User: The target is a probable molybdenum cofactor guanylyltransferase from a Thermoproteota archaeon: MRRDRVSGVILAGGESKRLNGLYKPLLEVGGRPMILYSLEALRPASDEVLIVVRGREKADSLTGVVGSAARIVVEPDSPPRAPLIGLIEGARSAEGRTVLVAPADTPFVTPRVYEILDAELAGGDADAAVPTWPNGYIEPLVAAYRRREFLRAAEEVVSRGELRISSVLSLLRVKLVPVGALSERPEVTFLNVNTLKDLLLARRMMKDLGGAREVPG
The starting minibinder is: MIEEFKGLFDRMDEEGRDLVRDVAELARMSDSAEYIRNFIEETRGMPEYLDSPEQGRLYLGFLAVLYRVVMEEGIFSVEFFDRLLEALR

Here is the predicted structure of the unmutated complex.
Amino acid sequence: MRRDRVSGVILAGGESKRLNGLYKPLLEVGGRPMILYSLEALRPASDEVLIVVRGREKADSLTGVVGSAARIVVEPDSPPRAPLIGLIEGARSAEGRTVLVAPADTPFVTPRVYEILDAELAGGDADAAVPTWPNGYIEPLVAAYRRREFLRAAEEVVSRGELRISSVLSLLRVKLVPVGALSERPEVTFLNVNTLKDLLLARRMMKDLGGAREVPG
Amino acid sequence: MIEEFKGLFDRMDEEGRDLVRDVAELARMSDSAEYIRNFIEETRGMPEYLDSPEQGRLYLGFLAVLYRVVMEEGIFSVEFFDRLLEALR
């Protein structure tokens, strides 16, 4: 039996424009455009990686950064605008039975996270594997989905005028994976860069990691 | 004016220097005084991540000079920030 194909999908549209007027996926952490960390996290588990973006100008900028390492998908520039719309466009363009999702603003997410999420999905009859925190919060944009089941549920939700991913999850068989099973330091691993303070903190944290790598042993 | 920034910078440790270089760089990338003001306000909490109260005070001093230069004196051109960043090397 052949292993099911896996598509990585990076969401680089939507609120990415809202970091003080700057396009967040291209802001640098550790001297590199932030989106490259999401790409590196997805590639080991993925047969292809797609980046979903809004607008041709941003698509051209991303092409210059990622080259042939990912395929650019341009989502509609017209309303409605939500992460769900971007994920639908990515899932429609994907060829894999499984879709692994990453945002463009999680510079510390690791390949290990996606390895585990994919394995949890492959091992059962679930339609999605989604990280969960002890307080019950979930990470639906750092997650694994069965492509067809996700699209069917998402199309139904959108047909009702809803745009929340939580509405899609209510129609799926969801495996919740504790963040502690995905990382020894989940507060770092799942850090979103949403503010300029977050960006400054992320740059400091990445420098500390780089220093640790440069120390022998 | 650049001398004020440099005076504070020269008293900082390596972490403080790296932090204010990042602040100046991001301010340069921001193309309006309003974005720079919002940035300054947002990052007032960064002293919690510095090693000493003295380093925290130097950082806040740097932000205060930047606020005055940008908001009170109206100086925030790319040319000004390029000169500032050169002085902070």
Where do they meet?

Model: The binder's second and third helices lie against a helical stretch of the target. There, target Leu196, Leu199, Leu200 and Leu201 offer a hydrophobic surface, bordered by positive Lys197, Arg203, Arg204 and Lys207. Target loop residues, including Asn20, Gly21 and Leu22, extend the site. All structures and binding changes here are computed, not measured.

User: Each trial mutates the parent sequence, the best binder so far. Does glutamate 14 to threonine with glutamate 42 to alanine make it better or worse?

Model: Far worse, with no reliable complex predicted. Binder Glu14 has no steady contact, whereas Glu42 hydrogen-bonds to the backbone of target Leu196. Alanine's side chain cannot do that, making it the likelier cause, though the pairing leaves this open.

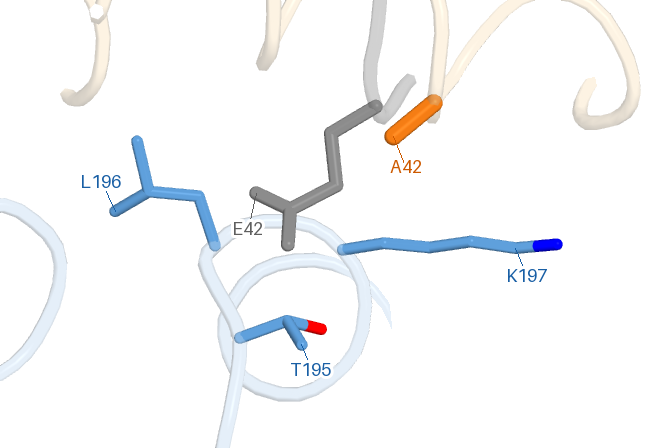
Binder glutamate 42 to alanine near target Thr195, Leu196 and Lys197, with the old side chain gray, the new one orange and target residues blue. The close-ups each come from a single predicted structure, whose polar contacts are dashed; the text follows the consensus of the predictions, so the two can differ.

User: True or false: serine 30 to methionine strengthens binding.

Model: True, predicted binding improves. Binder Ser30, in a loop, only grazes target Asn20, while methionine packs against target Leu22, probably burying more hydrophobic surface. Binder Asp22 also gains a salt bridge to target Arg204, and binder Met46 reaches target Leu201, although binder Glu25 nears the like-charged target Glu28. Met30 joins the parent sequence.

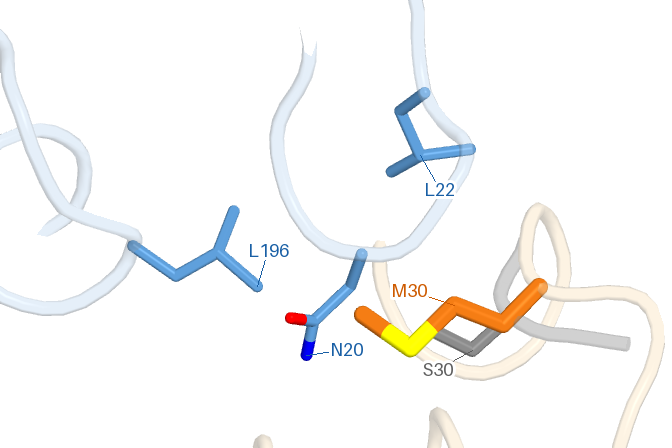
Binder serine 30 to methionine, with target Asn20, Leu22 and Leu196.

User: If we introduce phenylalanine 39 to tyrosine, should we expect improvement?

Model: No, expect a steep decline, with no dependable placement on the target. Binder Phe39 rests on target Leu196. Tyrosine adds only a hydroxyl, which suggests this hydrophobic spot tolerates extra polarity or length poorly.

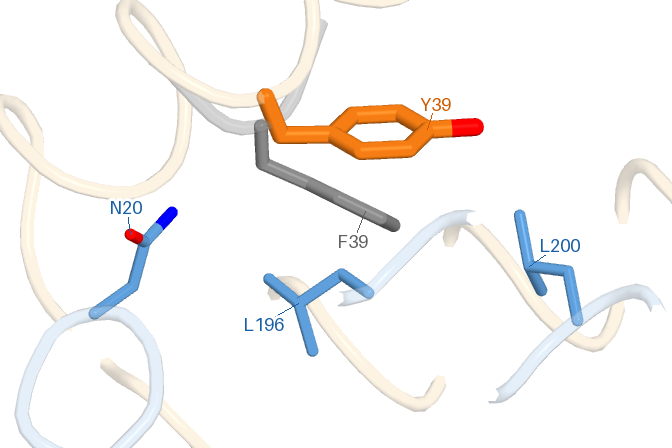
Binder phenylalanine 39 to tyrosine, laid onto the parent's pose, with target Asn20, Leu196 and Leu200.

User: I'm deciding whether to order tyrosine 35 to lysine. Better or worse?

Model: Worse; predicted binding drops. Binder Tyr35 lies against target Asn20 and Gly21, with a backbone hydrogen bond to Asn20. Lysine keeps only the packing on Asn20. Binder Met30 also leaves target Leu22, and binder Met46 leaves target Leu201, so the ring may help seat this version of the binder.

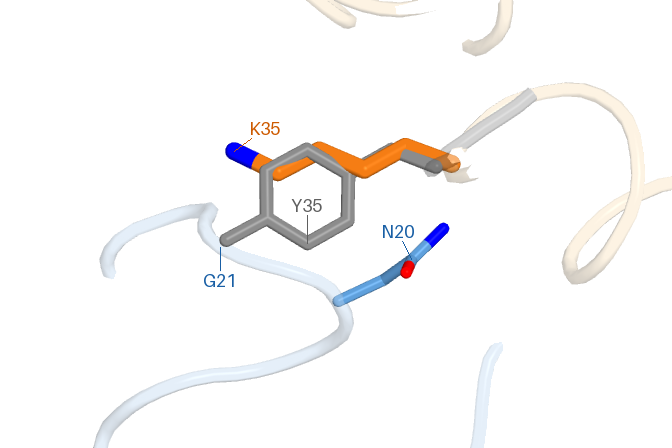
Binder tyrosine 35 to lysine, with target Asn20 and Gly21.

User: True or false: glutamate 42 to aspartate with tyrosine 49 to aspartate strengthens binding.

Model: False; it is predicted to be much weaker. The shorter binder Asp42 loses glutamate's hydrogen bond to target Leu196 and its packing on Thr195 and Leu196, merely brushing Lys197. Binder Asp49 trades tyrosine's packing on target Leu201 for a salt bridge to Arg204. Meanwhile, binder Asp22 loses its bridge to that arginine, and binder Met46 comes off target Leu200. The new charge pair apparently cannot cover these losses, but neither mutation is isolated.

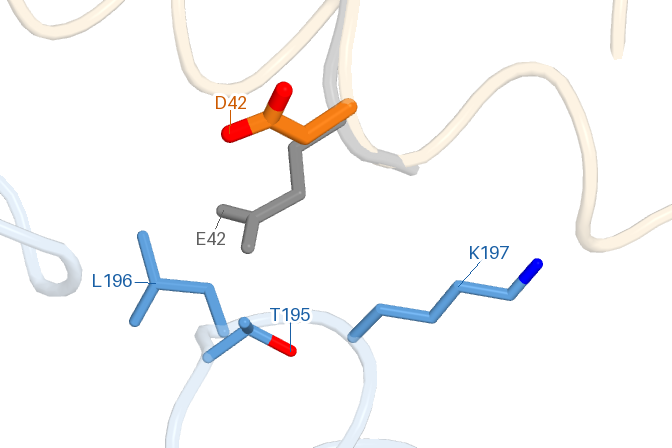
Binder glutamate 42 to aspartate, with target Thr195, Leu196 and Lys197.

User: Should we expect a gain from aspartate 13 to asparagine?

Model: No, expect no meaningful change. This binder loop position makes no lasting target contact with either side chain, so removing its charge presumably matters little.

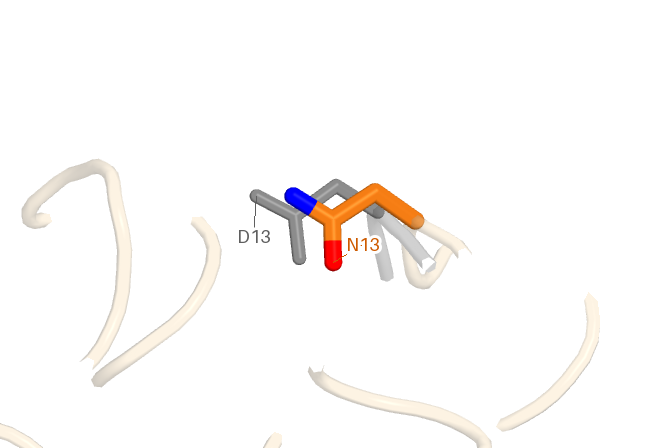
Binder aspartate 13 to asparagine, with no target residue close enough to draw.

User: Is leucine 26 to isoleucine with glutamate 42 to proline better or worse than the parent sequence?

Model: Much worse; the prediction finds no trustworthy binding arrangement. Binder Leu26 nestles against target Leu199, Leu200 and Arg203, and isoleucine's branch near the backbone may fit badly. Proline removes the side chain that bonds to target Leu196 and could distort the binder's third helix. Either or both could be responsible.

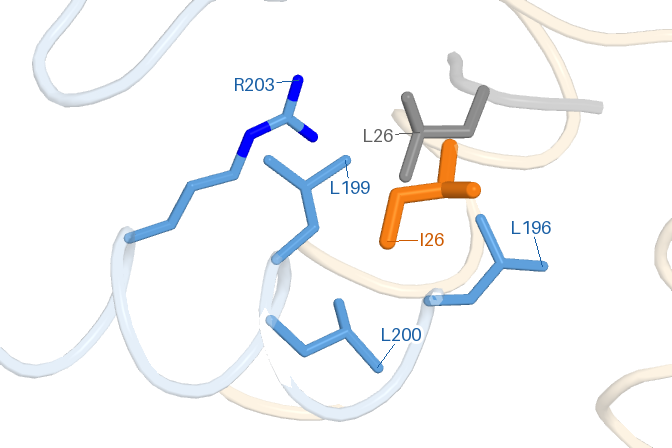
Binder leucine 26 to isoleucine, with target Leu196, Leu199, Leu200 and Arg203.

User: True or false: tyrosine 35 to glutamine strengthens binding.

Model: False; modelled binding weakens. Glutamine keeps tyrosine's contacts with target Asn20 and adds a hydrogen bond to that residue's backbone, but loses Gly21. Binder Met30 again leaves target Leu22, and binder Asp22 loses its bridge to target Arg204. Extra hydrogen bonding seems not to replace the ring's packing here.

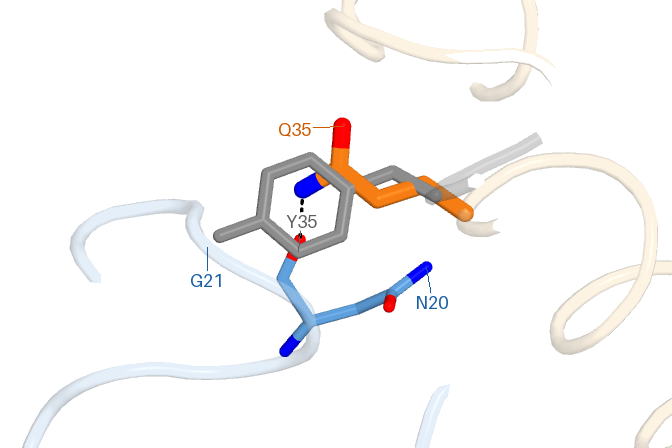
Binder tyrosine 35 to glutamine, with target Asn20 and Gly21.

User: Would aspartate 22 to glutamine improve the binder?

Model: No, expect a decline. Binder Asp22 forms salt bridges with target Arg203 and Arg204. Neutral glutamine still packs on target Leu200 but offers Arg203 only a hydrogen bond, and binder Glu25 loses its own bridge to that arginine. This positive patch probably prefers a negative partner.

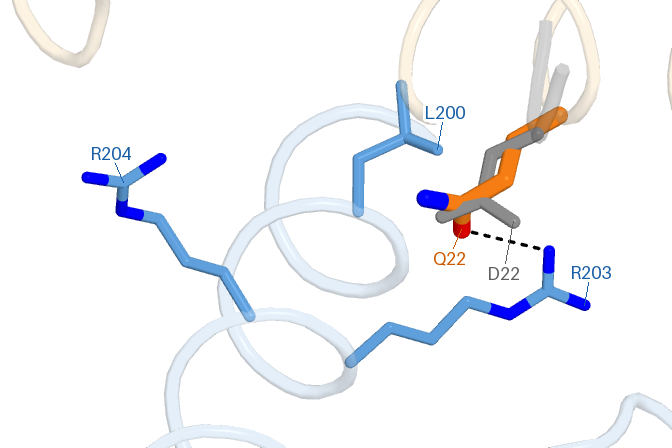
Binder aspartate 22 to glutamine, with target Leu200, Arg203 and Arg204.

User: Does phenylalanine 39 to glutamine bind better or worse?

Model: Far worse in the prediction, which cannot place the binder confidently. A polar amide replaces the ring covering target Leu196. Together with the tyrosine result, this suggests that the position needs a nonpolar side chain.

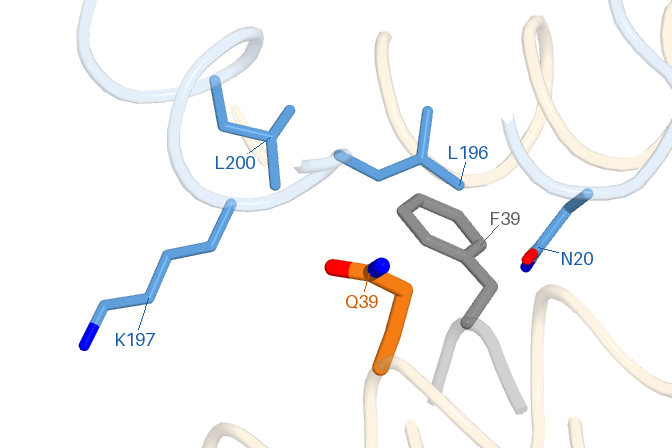
Binder phenylalanine 39 to glutamine, laid onto the parent's pose, with target Asn20, Leu196, Lys197 and Leu200.

User: True or false: aspartate 22 to valine with methionine 46 to phenylalanine strengthens binding.

Model: False; the computed result is far worse, without a credible complex. Valine cannot pair with target Arg203 and Arg204 as aspartate does. Flexible binder Met46 fits against target Lys197, Leu200 and Leu201, where a rigid ring might crowd the interface. Their separate effects are unknown.

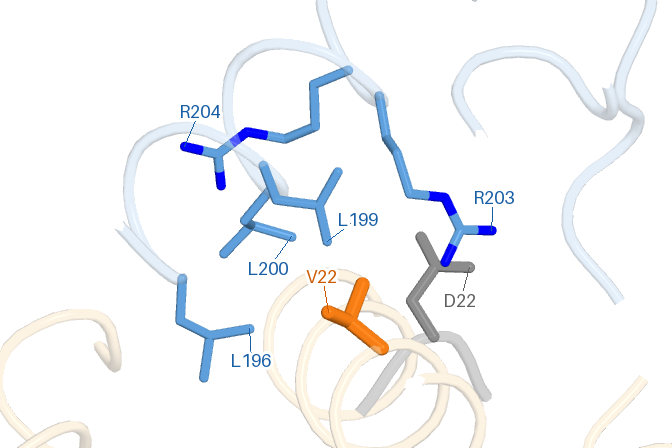
Binder aspartate 22 to valine, with target Leu196, Leu199, Leu200, Arg203 and Arg204.

User: Should we expect improvement from glutamate 15 to alanine with tyrosine 35 to histidine?

Model: No, expect about the same binding. Binder Glu15 only skims target Arg204, while Ala15 makes a backbone hydrogen bond to it. Binder His35 loses target Gly21 but keeps the Asn20 contacts and adds a bond to its backbone. Histidine's ring may stand in for tyrosine's, or the mutations may offset each other. The parent sequence still carries only the Met30 mutation.

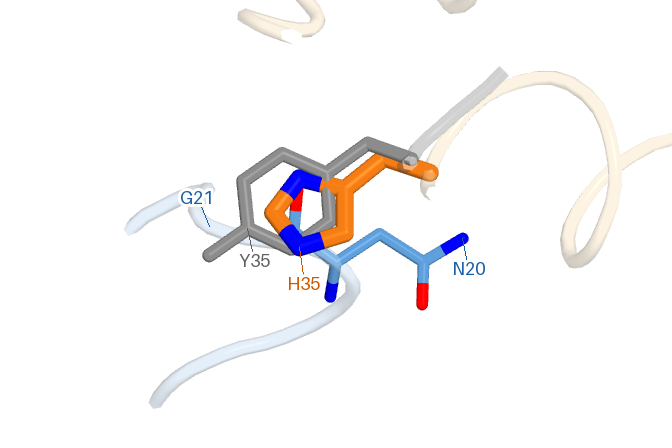
Binder tyrosine 35 to histidine, with target Asn20 and Gly21.

User: What about ordering glutamate 15 to asparagine: better or worse?

Model: Better; predicted binding improves. Both side chains make only glancing contact with target Arg204, so the contacts do not explain it. In the starting complex, binder Glu15 sits near target Asp208, so relief of repulsion is one possibility. Asn15 joins Met30 in the parent sequence.

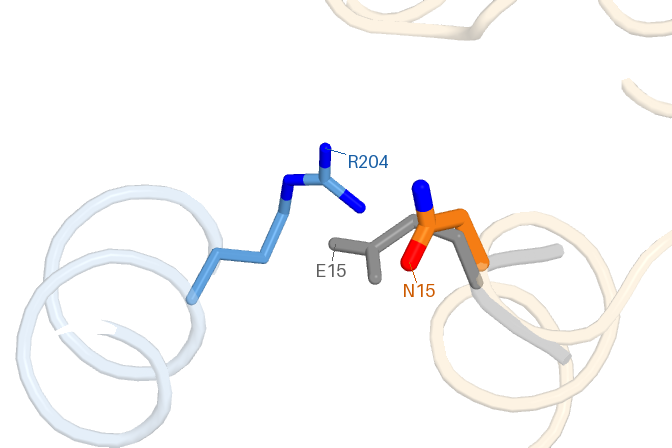
Binder glutamate 15 to asparagine, with target Arg204.

User: True or false: tyrosine 35 to lysine strengthens binding in this parent sequence.

Model: False; predicted binding falls again. Lysine hardly reaches target Asn20, giving up the backbone hydrogen bond and the packing on Gly21. Binder Met30 once more loses target Leu22, so Asn15 does not appear to rescue this mutation.

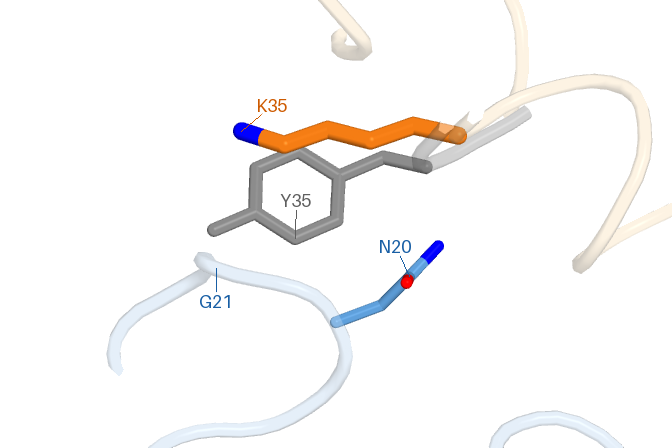
Binder tyrosine 35 to lysine in the Asn15 background, with target Asn20 and Gly21.

User: If we introduce glycine 45 to glutamate, should the binder improve?

Model: No, expect essentially no change. Binder Gly45 is at the fringe of target Lys197. Glutamate forms a salt bridge with that lysine, but binder Met46 stops packing on it, so the gain and loss may cancel.

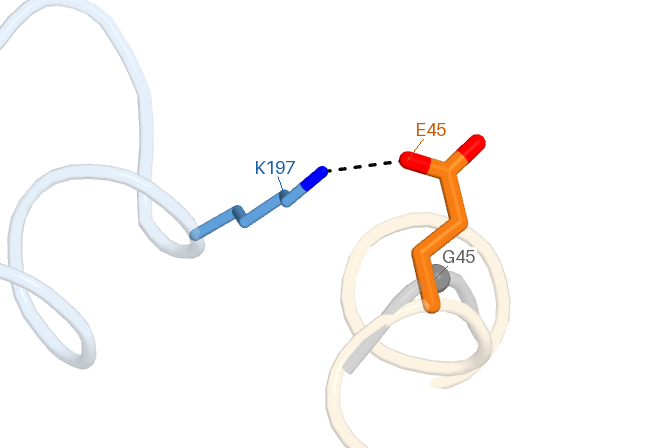
Binder glycine 45 to glutamate, with target Lys197.

User: Is tyrosine 35 to lysine with phenylalanine 39 to leucine better or worse?

Model: Better; modelled binding improves, and both mutations are kept. Binder Lys35 loses target Gly21 but now retains the packing and backbone hydrogen bond with Asn20. Binder Leu39 covers target Leu196 as phenylalanine does, and binder Thr43 newly packs there too. Since Lys35 alone worsens this same parent sequence, Leu39 makes the difference in its presence, perhaps because a smaller nonpolar side chain lets the helix settle. Leu39 alone is untested, so whether lysine contributes is unknown.

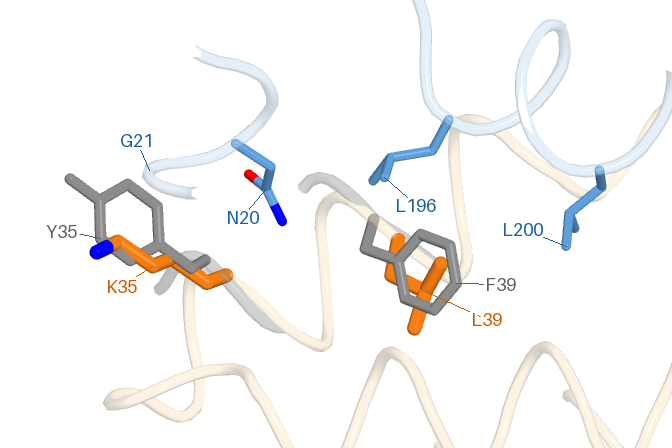
Binder tyrosine 35 to lysine and phenylalanine 39 to leucine, with target Asn20, Gly21, Leu196 and Leu200.

User: Which design is best overall?

Model: The one carrying Asn15, Met30, Lys35 and Leu39: MIEEFKGLFDRMDENGRDLVRDVAELARMMDSAEKIRNLIEETRGMPEYLDSPEQGRLYLGFLAVLYRVVMEEGIFSVEFFDRLLEALR
It is predicted to bind far better than the start, with a confidently modelled interface. In this complex, binder Met30 rests on target Asn20 and Leu196, while binder Met29 covers target Leu22.

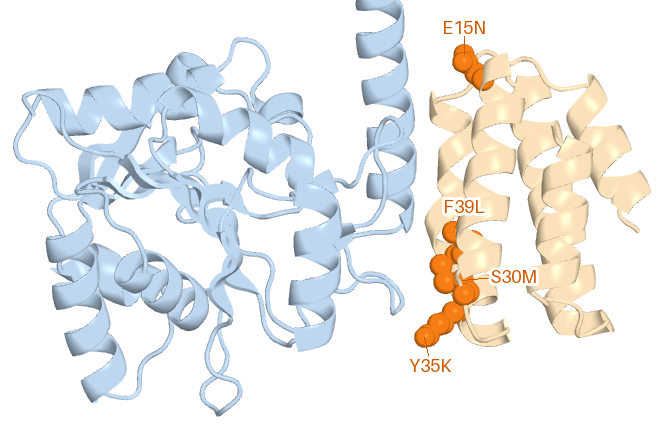
The whole final complex, with the target pale blue, the binder pale orange and side chains that differ from the start as orange spheres.

User: What does this target want from a binder?

Model: The predictions favor close packing over the target's leucines, supplied by binder Leu19, Leu26, Met29, Met30, Leu39, Thr43, Met46 and Tyr49. Binder position 39 appears to need a nonpolar side chain, and position 30 does better with methionine than serine.

Around that core, they favor a negative charge at binder position 22, facing target Arg203, and neutral asparagine at 15. Binder Glu42, bonded to the backbone of target Leu196, looks worth keeping, although its unfavorable replacements all come with a second mutation. Binder position 35 should hold target Asn20: tyrosine does better than lysine or glutamine alongside Phe39, while lysine works alongside Leu39.

The predictions argue against polar groups at binder position 39, neutralizing binder Asp22, and giving up packing for an extra salt bridge or hydrogen bond.